# An antibody Fv against a bacterial peptidoglycan binding-like domain-containing protein

Target protein: MTHFDDFAQCDYFSENSAQTLRAIGWLSNAKAFPTGPIDSKTFSKLKELLNAPWQPVVFAGVHNCDLCQFDPPCGHVNLFVPNGSIIFVCPELIVHYIAAHHYRPPHDFLSAVKDCPNTRTMQYKKRLLESGGRTLLPKAG

Starting Fv, numbered sequentially along each chain: VH: EVQLVESGGGLVQPGGSLRLSCAASGYSISTYAVHWVRQAPGKGLEWVGYNNASDGTTNYNEKFKGRFTISSDKSKNTAYLQMNSLRAEDTAVYYCSRREYFGGLAYWGQGTLVTVSS VL: DIQMTQSPSSLSASVGDRVTITCRASQAIENNLAWYQQKPGKAPKLLIYSASYLDTGVPSRFSGSGSGTDFTLTISSLQPEDFATYYCQESFKMPATFGQGTKVEIK

Binding was never measured; every structure and outcome here is a computed prediction.

## VH T31→R + VH N52→R

In our computational screen, VH T31→R + VH N52→R is predicted to strengthen binding. Neither original residue holds a steady contact. VH R31 forms a salt bridge with target E92 and hydrogen bonds to target H76 and the C74 backbone, while VH R52 pairs with target D71. Long, positive side chains plausibly help by reaching these carboxylates. This candidate becomes the running best.

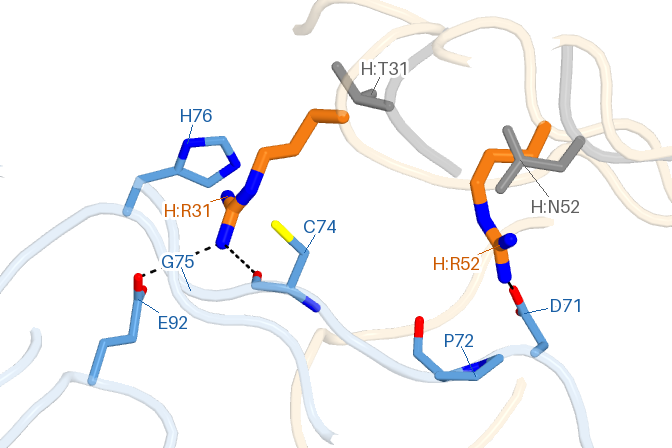
VH T31→R + VH N52→R near target D71, H76 and E92, with old side chains gray, new ones orange and target residues blue. These views use one predicted model apiece and draw its polar contacts as dashes; the text counts only contacts that most of the models share.

## VH Y50→S + VH F102→T + VL Y53→I

The VH Y50→S + VH F102→T + VL Y53→I variant is thought to be far less able to bind. Each change removes an aromatic ring and some packing: VH 50 loses target F70 and D71, VH 102 loses target K47, and VL 53 loses target A99. The cost may be cumulative, and the running best stands.

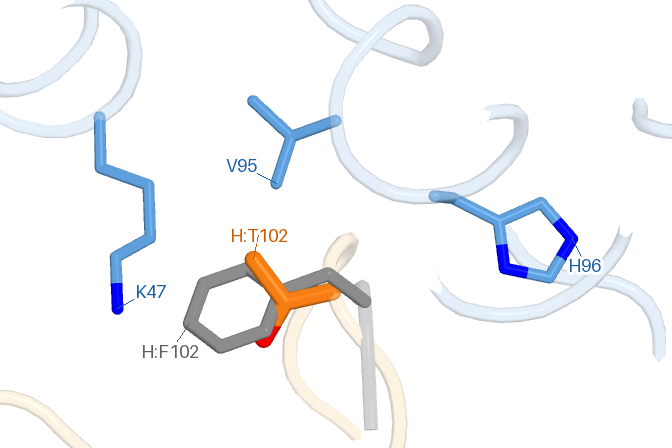
VH F102→T with target K47, V95 and H96.

## VL Y49→D + VL S50→L

The complex bearing VL Y49→D + VL S50→L is likely looser than with the running best. The short aspartate drops the framework tyrosine's hydrogen bond to target K47, despite its complementary charge. The leucine in CDR-L2 touches target A100 as well as A99, but VL N31 loses A100, perhaps through crowding. Neither change is kept.

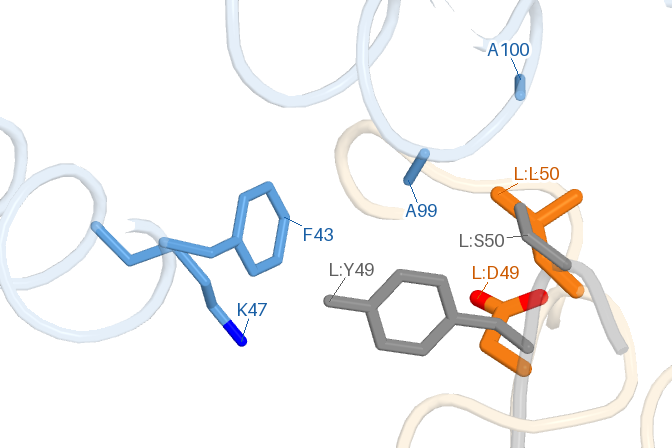
VL Y49→D + VL S50→L with target F43, K47, A99 and A100.

## VH Y101→L + VL N32→F

For VH Y101→L + VL N32→F, the predicted call is better. In CDR-H3, leucine keeps the tyrosine's packing against target E92 and V95 but gives up L93. In CDR-L1, phenylalanine covers helical target residues A100 and H101, where asparagine made no lasting contact. That added burial may outweigh the loss of the VH R52 salt bridge to target D71. Both changes enter the running best.

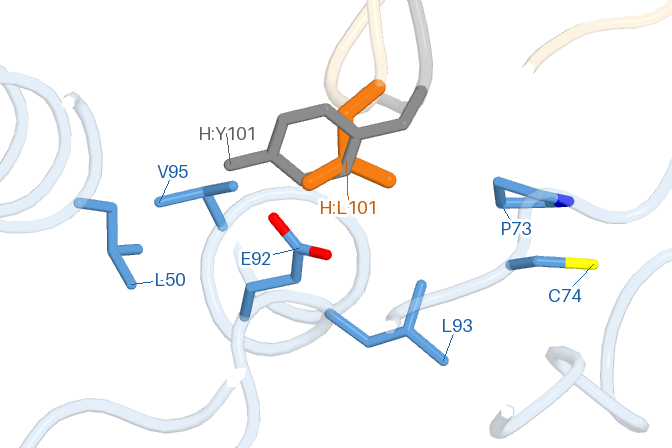
VH Y101→L with target E92, L93 and V95.

## VL N31→T + VL A96→L

Our model suggests that VL N31→T + VL A96→L hinders recognition of the target. Threonine preserves the hydrogen bond to target H102 but loses asparagine's bond to the target A99 backbone and its packing on A100, possibly for lack of reach. The CDR-L3 leucine meets only target F70, as alanine already does. The running best is unchanged.

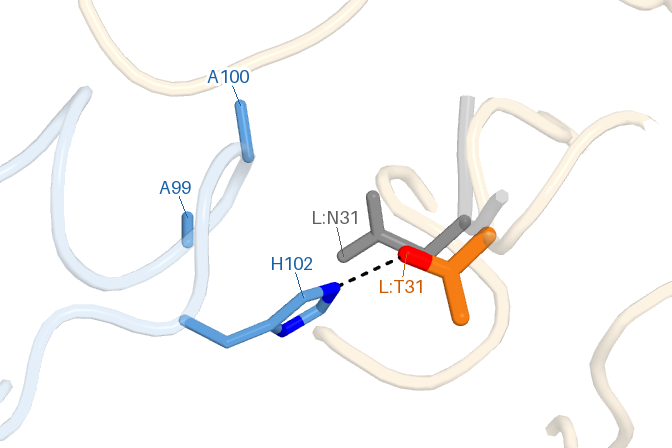
VL N31→T with target A99, A100 and H102.

## VH L101→R + VL N31→D + VL A96→Y

VH L101→R + VL N31→D + VL A96→Y is predicted to weaken binding greatly. The model cannot place this binder reliably, so any explanation is tentative. Arginine brings charge beside target V95, aspartate cannot donate asparagine's hydrogen bond to the target A99 backbone, and tyrosine adds bulk against target F70. The candidate is set aside.

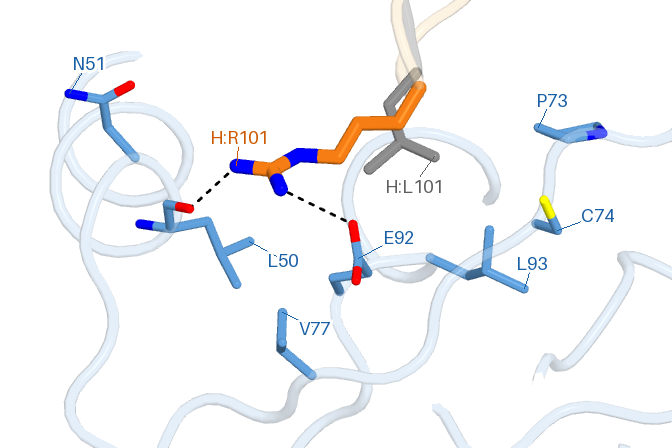
VH L101→R with target P73, E92 and L93.

## VH L101→F + VL S50→M

The VH L101→F + VL S50→M variant is thought to be less able to bind. Phenylalanine trades target V95 for P73 and L93, and its backbone bonds to target H96. Methionine, like leucine before it, extends to target A100. Meanwhile, VH R31 and VH Y50 lose hydrogen bonds to the target backbone, although salt bridges to target D71 form. These mixed shifts offer no clear explanation, and neither change is retained.

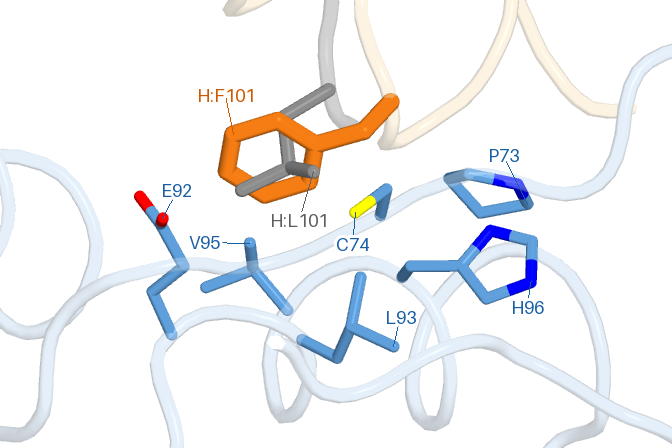
VH L101→F with target P73, E92, L93 and H96.

## VH R52→A + VL A96→V

With VH R52→A + VL A96→V, the complex is likely looser than with the running best. Alanine in CDR-H2 removes arginine's hydrogen bond to the target P72 backbone. Valine still touches target F70, but VH H35 and VH W47 no longer do, suggesting that a branched side chain nudges the ring from its seat between the chains. The running best stays.

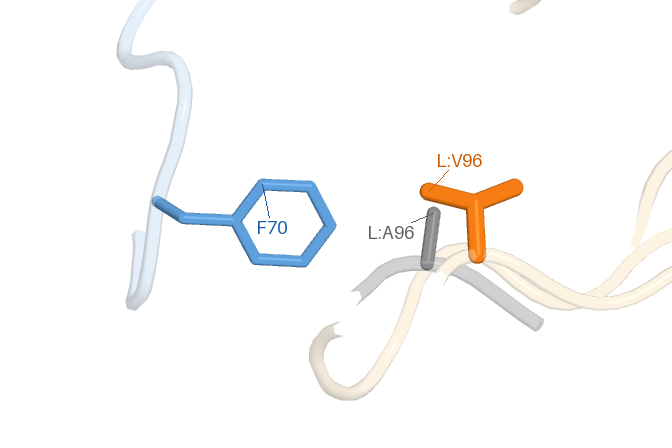
VL A96→V with target F70.

## VH L101→Y + VL S91→R

For VH L101→Y + VL S91→R, the predicted call is far worse. The restored tyrosine meets target E92 and V95, just as leucine does. The CDR-L3 arginine keeps serine's contact with target F70 and adds a salt bridge to target D71, as does VH R99. The contacts do not explain so large a decline, though burying a bulky charge beside the F70 ring could be costly. Both changes are dropped.

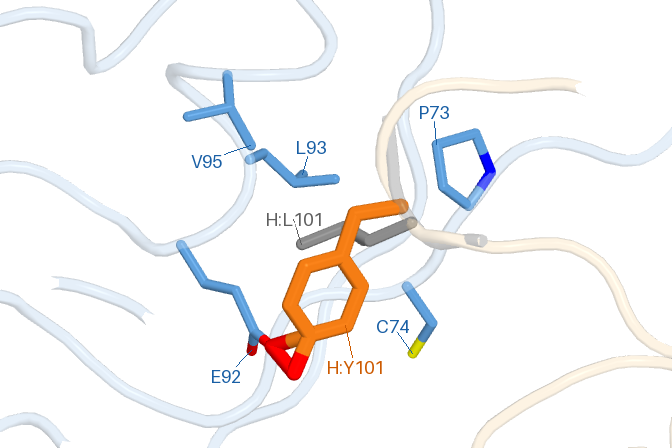
VH L101→Y with target E92, L93 and V95.

## VH Y50→P + VH L101→Y

Our model suggests that VH Y50→P + VH L101→Y severely hinders recognition. Proline only grazes target D71, losing the tyrosine's bond to that backbone and its packing on target F70. It may also distort the strand, since proline lacks a backbone NH. VH Y101 again keeps leucine's partners, but it appears in two successive large declines and may contribute. The running best is retained.

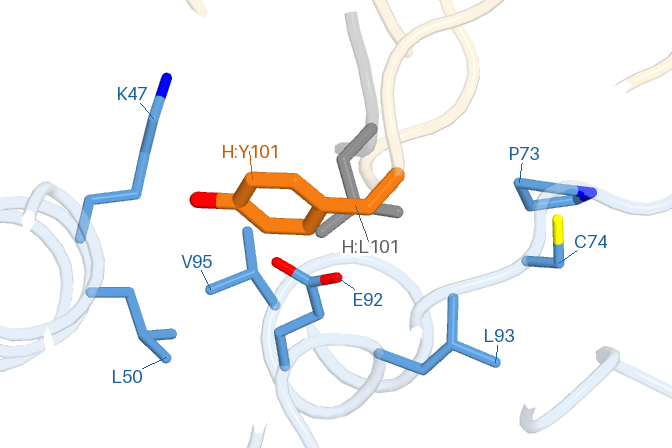
VH L101→Y with target P73, E92 and V95.

## VH R31→Y + VL Y49→G

In the computational screen, VH R31→Y + VL Y49→G leaves predicted binding about unchanged. The new tyrosine exchanges the salt bridge to target E92 and the bond to the target C74 backbone for packing on target V62, while keeping H76. Glycine removes a ring that only brushes the target in the running best. New backbone bonds to target H96 and K47 may offset the losses. Neither change is adopted.

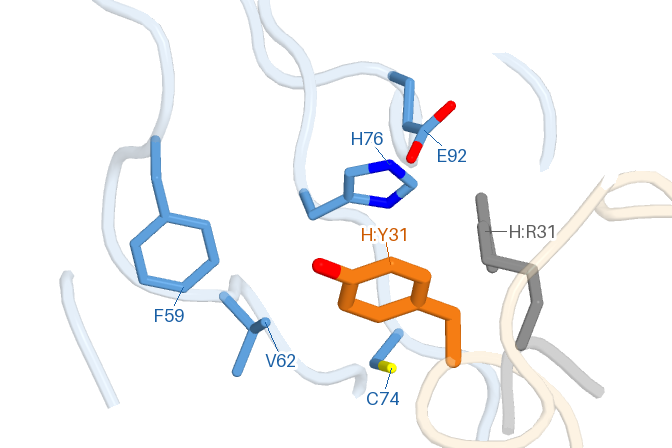
VH R31→Y with target V62, H76 and E92.

## VH A33→S + VH F102→P + VL M94→G

The VH A33→S + VH F102→P + VL M94→G variant is thought to be better able to bind. Serine turns a glancing CDR-H1 contact into a hydrogen bond to target D71, which also gains a salt bridge from VH R99. Proline keeps target V95, releases K47 and may stiffen CDR-H3, where the VH L101 backbone now bonds to target H96. Glycine gives up most of methionine's contact with target F70. The polar gains plausibly outweigh the lost packing, and all three changes join the running best.

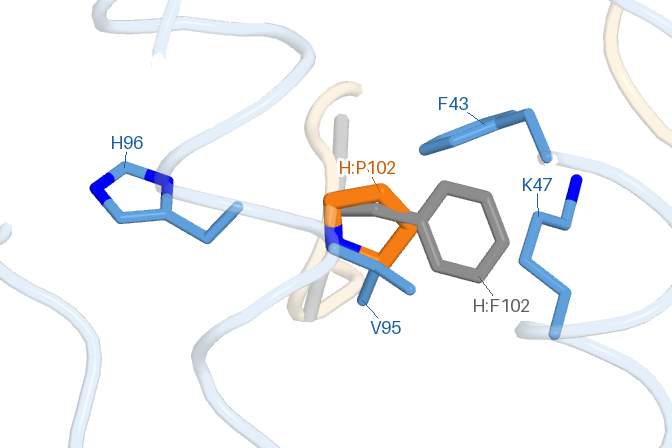
VH F102→P with target K47, V95 and H96.

## VH L101→D + VL Y53→L

The complex bearing VH L101→D + VL Y53→L is likely looser than with the running best. Aspartate hydrogen bonds to target H96 and touches P73, but it leaves target E92, whose like charge may repel it. Leucine keeps the tyrosine's partners, target F43 and A99, yet neighboring VL Y49 and VL S50 slip off A99. The candidate is not carried forward.

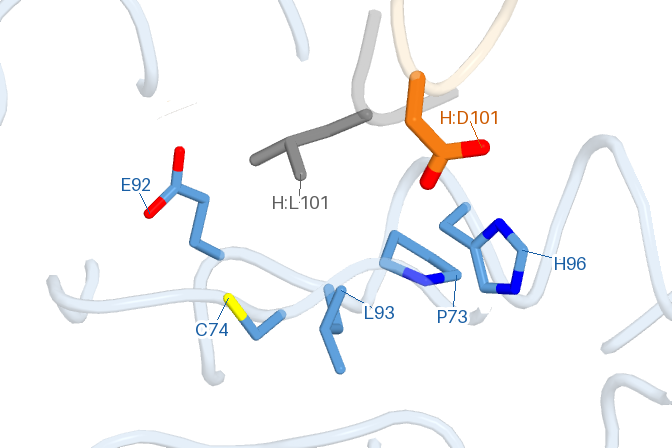
VH L101→D with target P73, E92 and H96.

## VH R31→K + VH Y50→A

For VH R31→K + VH Y50→A, the predicted call is little difference. Lysine stays against target H76 without bridging to E92. Alanine abandons target F70 and D71, while VH N59 picks up F70, perhaps compensating. Neither the salt bridge nor the ring seems indispensable here, so the earlier declines with serine and proline at VH 50 cannot simply be blamed on the missing tyrosine. The running best remains.

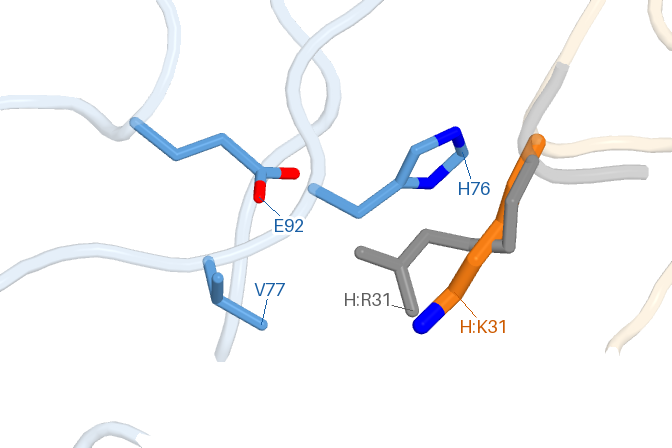
VH R31→K with target H76, V77 and E92.

## VH Y50→W + VH R52→N + VL S50→E

Our model suggests that VH Y50→W + VH R52→N + VL S50→E hinders recognition. Tryptophan finds no partners beyond target F70 and D71, and asparagine loses the bond to the target P72 backbone. Glutamate puts a charge against nonpolar target A99 and A100. Leucine and methionine here also accompanied declines, so size may matter more than charge. None of these changes is kept.

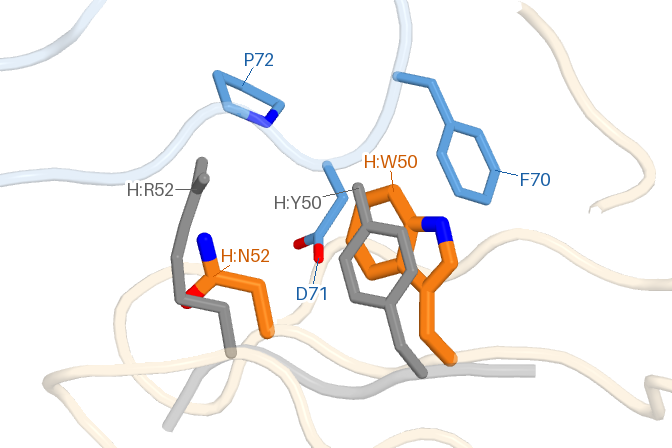
VH Y50→W + VH R52→N with target F70, D71 and P72.

## VH R52→M + VH L101→W + VH P102→H

VH R52→M + VH L101→W + VH P102→H is predicted to leave binding roughly unchanged. Methionine loses the target P72 bond and only skims C74, while histidine loses target V95. Tryptophan leaves target E92 and spreads across F43, K47, V95 and H96, keeping the backbone bond to H96. Its broad packing may balance those losses, which argues against a simple size limit at VH 101. The running best holds.

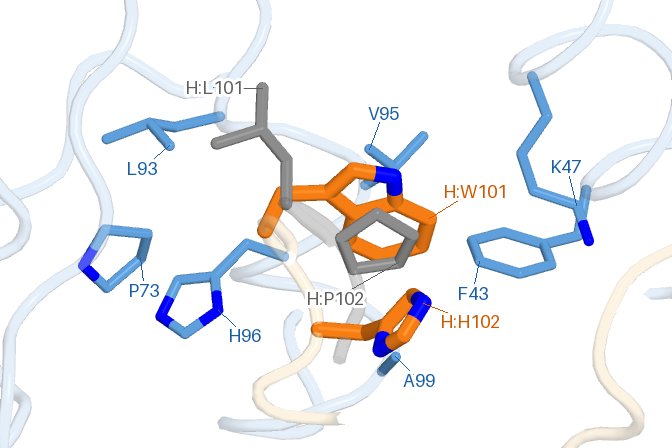
VH L101→W + VH P102→H with target F43, K47, V95 and H96.

## What the target wants from a binder

The best design overall carries VH T31→R + A33→S + N52→R + Y101→L + F102→P and VL N32→F + M94→G. It is predicted to bind far better than the starting Fv, with a confidently modelled interface.

Final Fv: VH: EVQLVESGGGLVQPGGSLRLSCAASGYSISRYSVHWVRQAPGKGLEWVGYNRASDGTTNYNEKFKGRFTISSDKSKNTAYLQMNSLRAEDTAVYYCSRRELPGGLAYWGQGTLVTVSS VL: DIQMTQSPSSLSASVGDRVTITCRASQAIENFLAWYQQKPGKAPKLLIYSASYLDTGVPSRFSGSGSGTDFTLTISSLQPEDFATYYCQESFKGPATFGQGTKVEIK

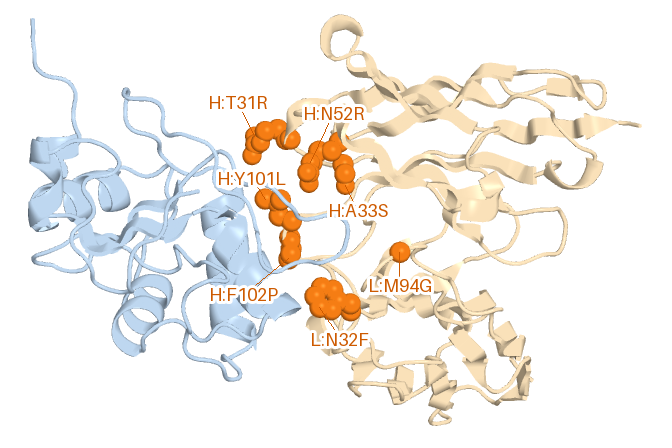
The final complex, with the target pale blue, the binder pale orange and side chains that differ from the start as orange spheres.

Because every candidate combines changes, individual preferences remain inferences. At the target loop bearing F70 and D71, the predictions favor a snug seat for the ring, built from VH H35, W47 and Y50 with small VL S91 and A96. They favor hydrogen bond donors and positive charge around the carboxylate, supplied by VH S33, H35 and R99. VH R52 reaches the target P72 backbone and VH R31 pairs with target E92, though both can be replaced in some combinations.

Along the target helix from E92 to H101, the predictions favor mostly nonpolar cover from VH L101, VH P102, VL F32 and VL Y53, with VL N31 bonding to the A99 backbone. VL Y49 and T56 add hydrogen bonds to target K47.

The predictions argue against larger side chains at VL 50, 91 and 96, replacement of VL N31 or VL Y53, proline at VH 50, and charge, phenylalanine or tyrosine at VH 101. They favor extra bulk mainly where it reaches uncovered target surface without displacing a neighbor.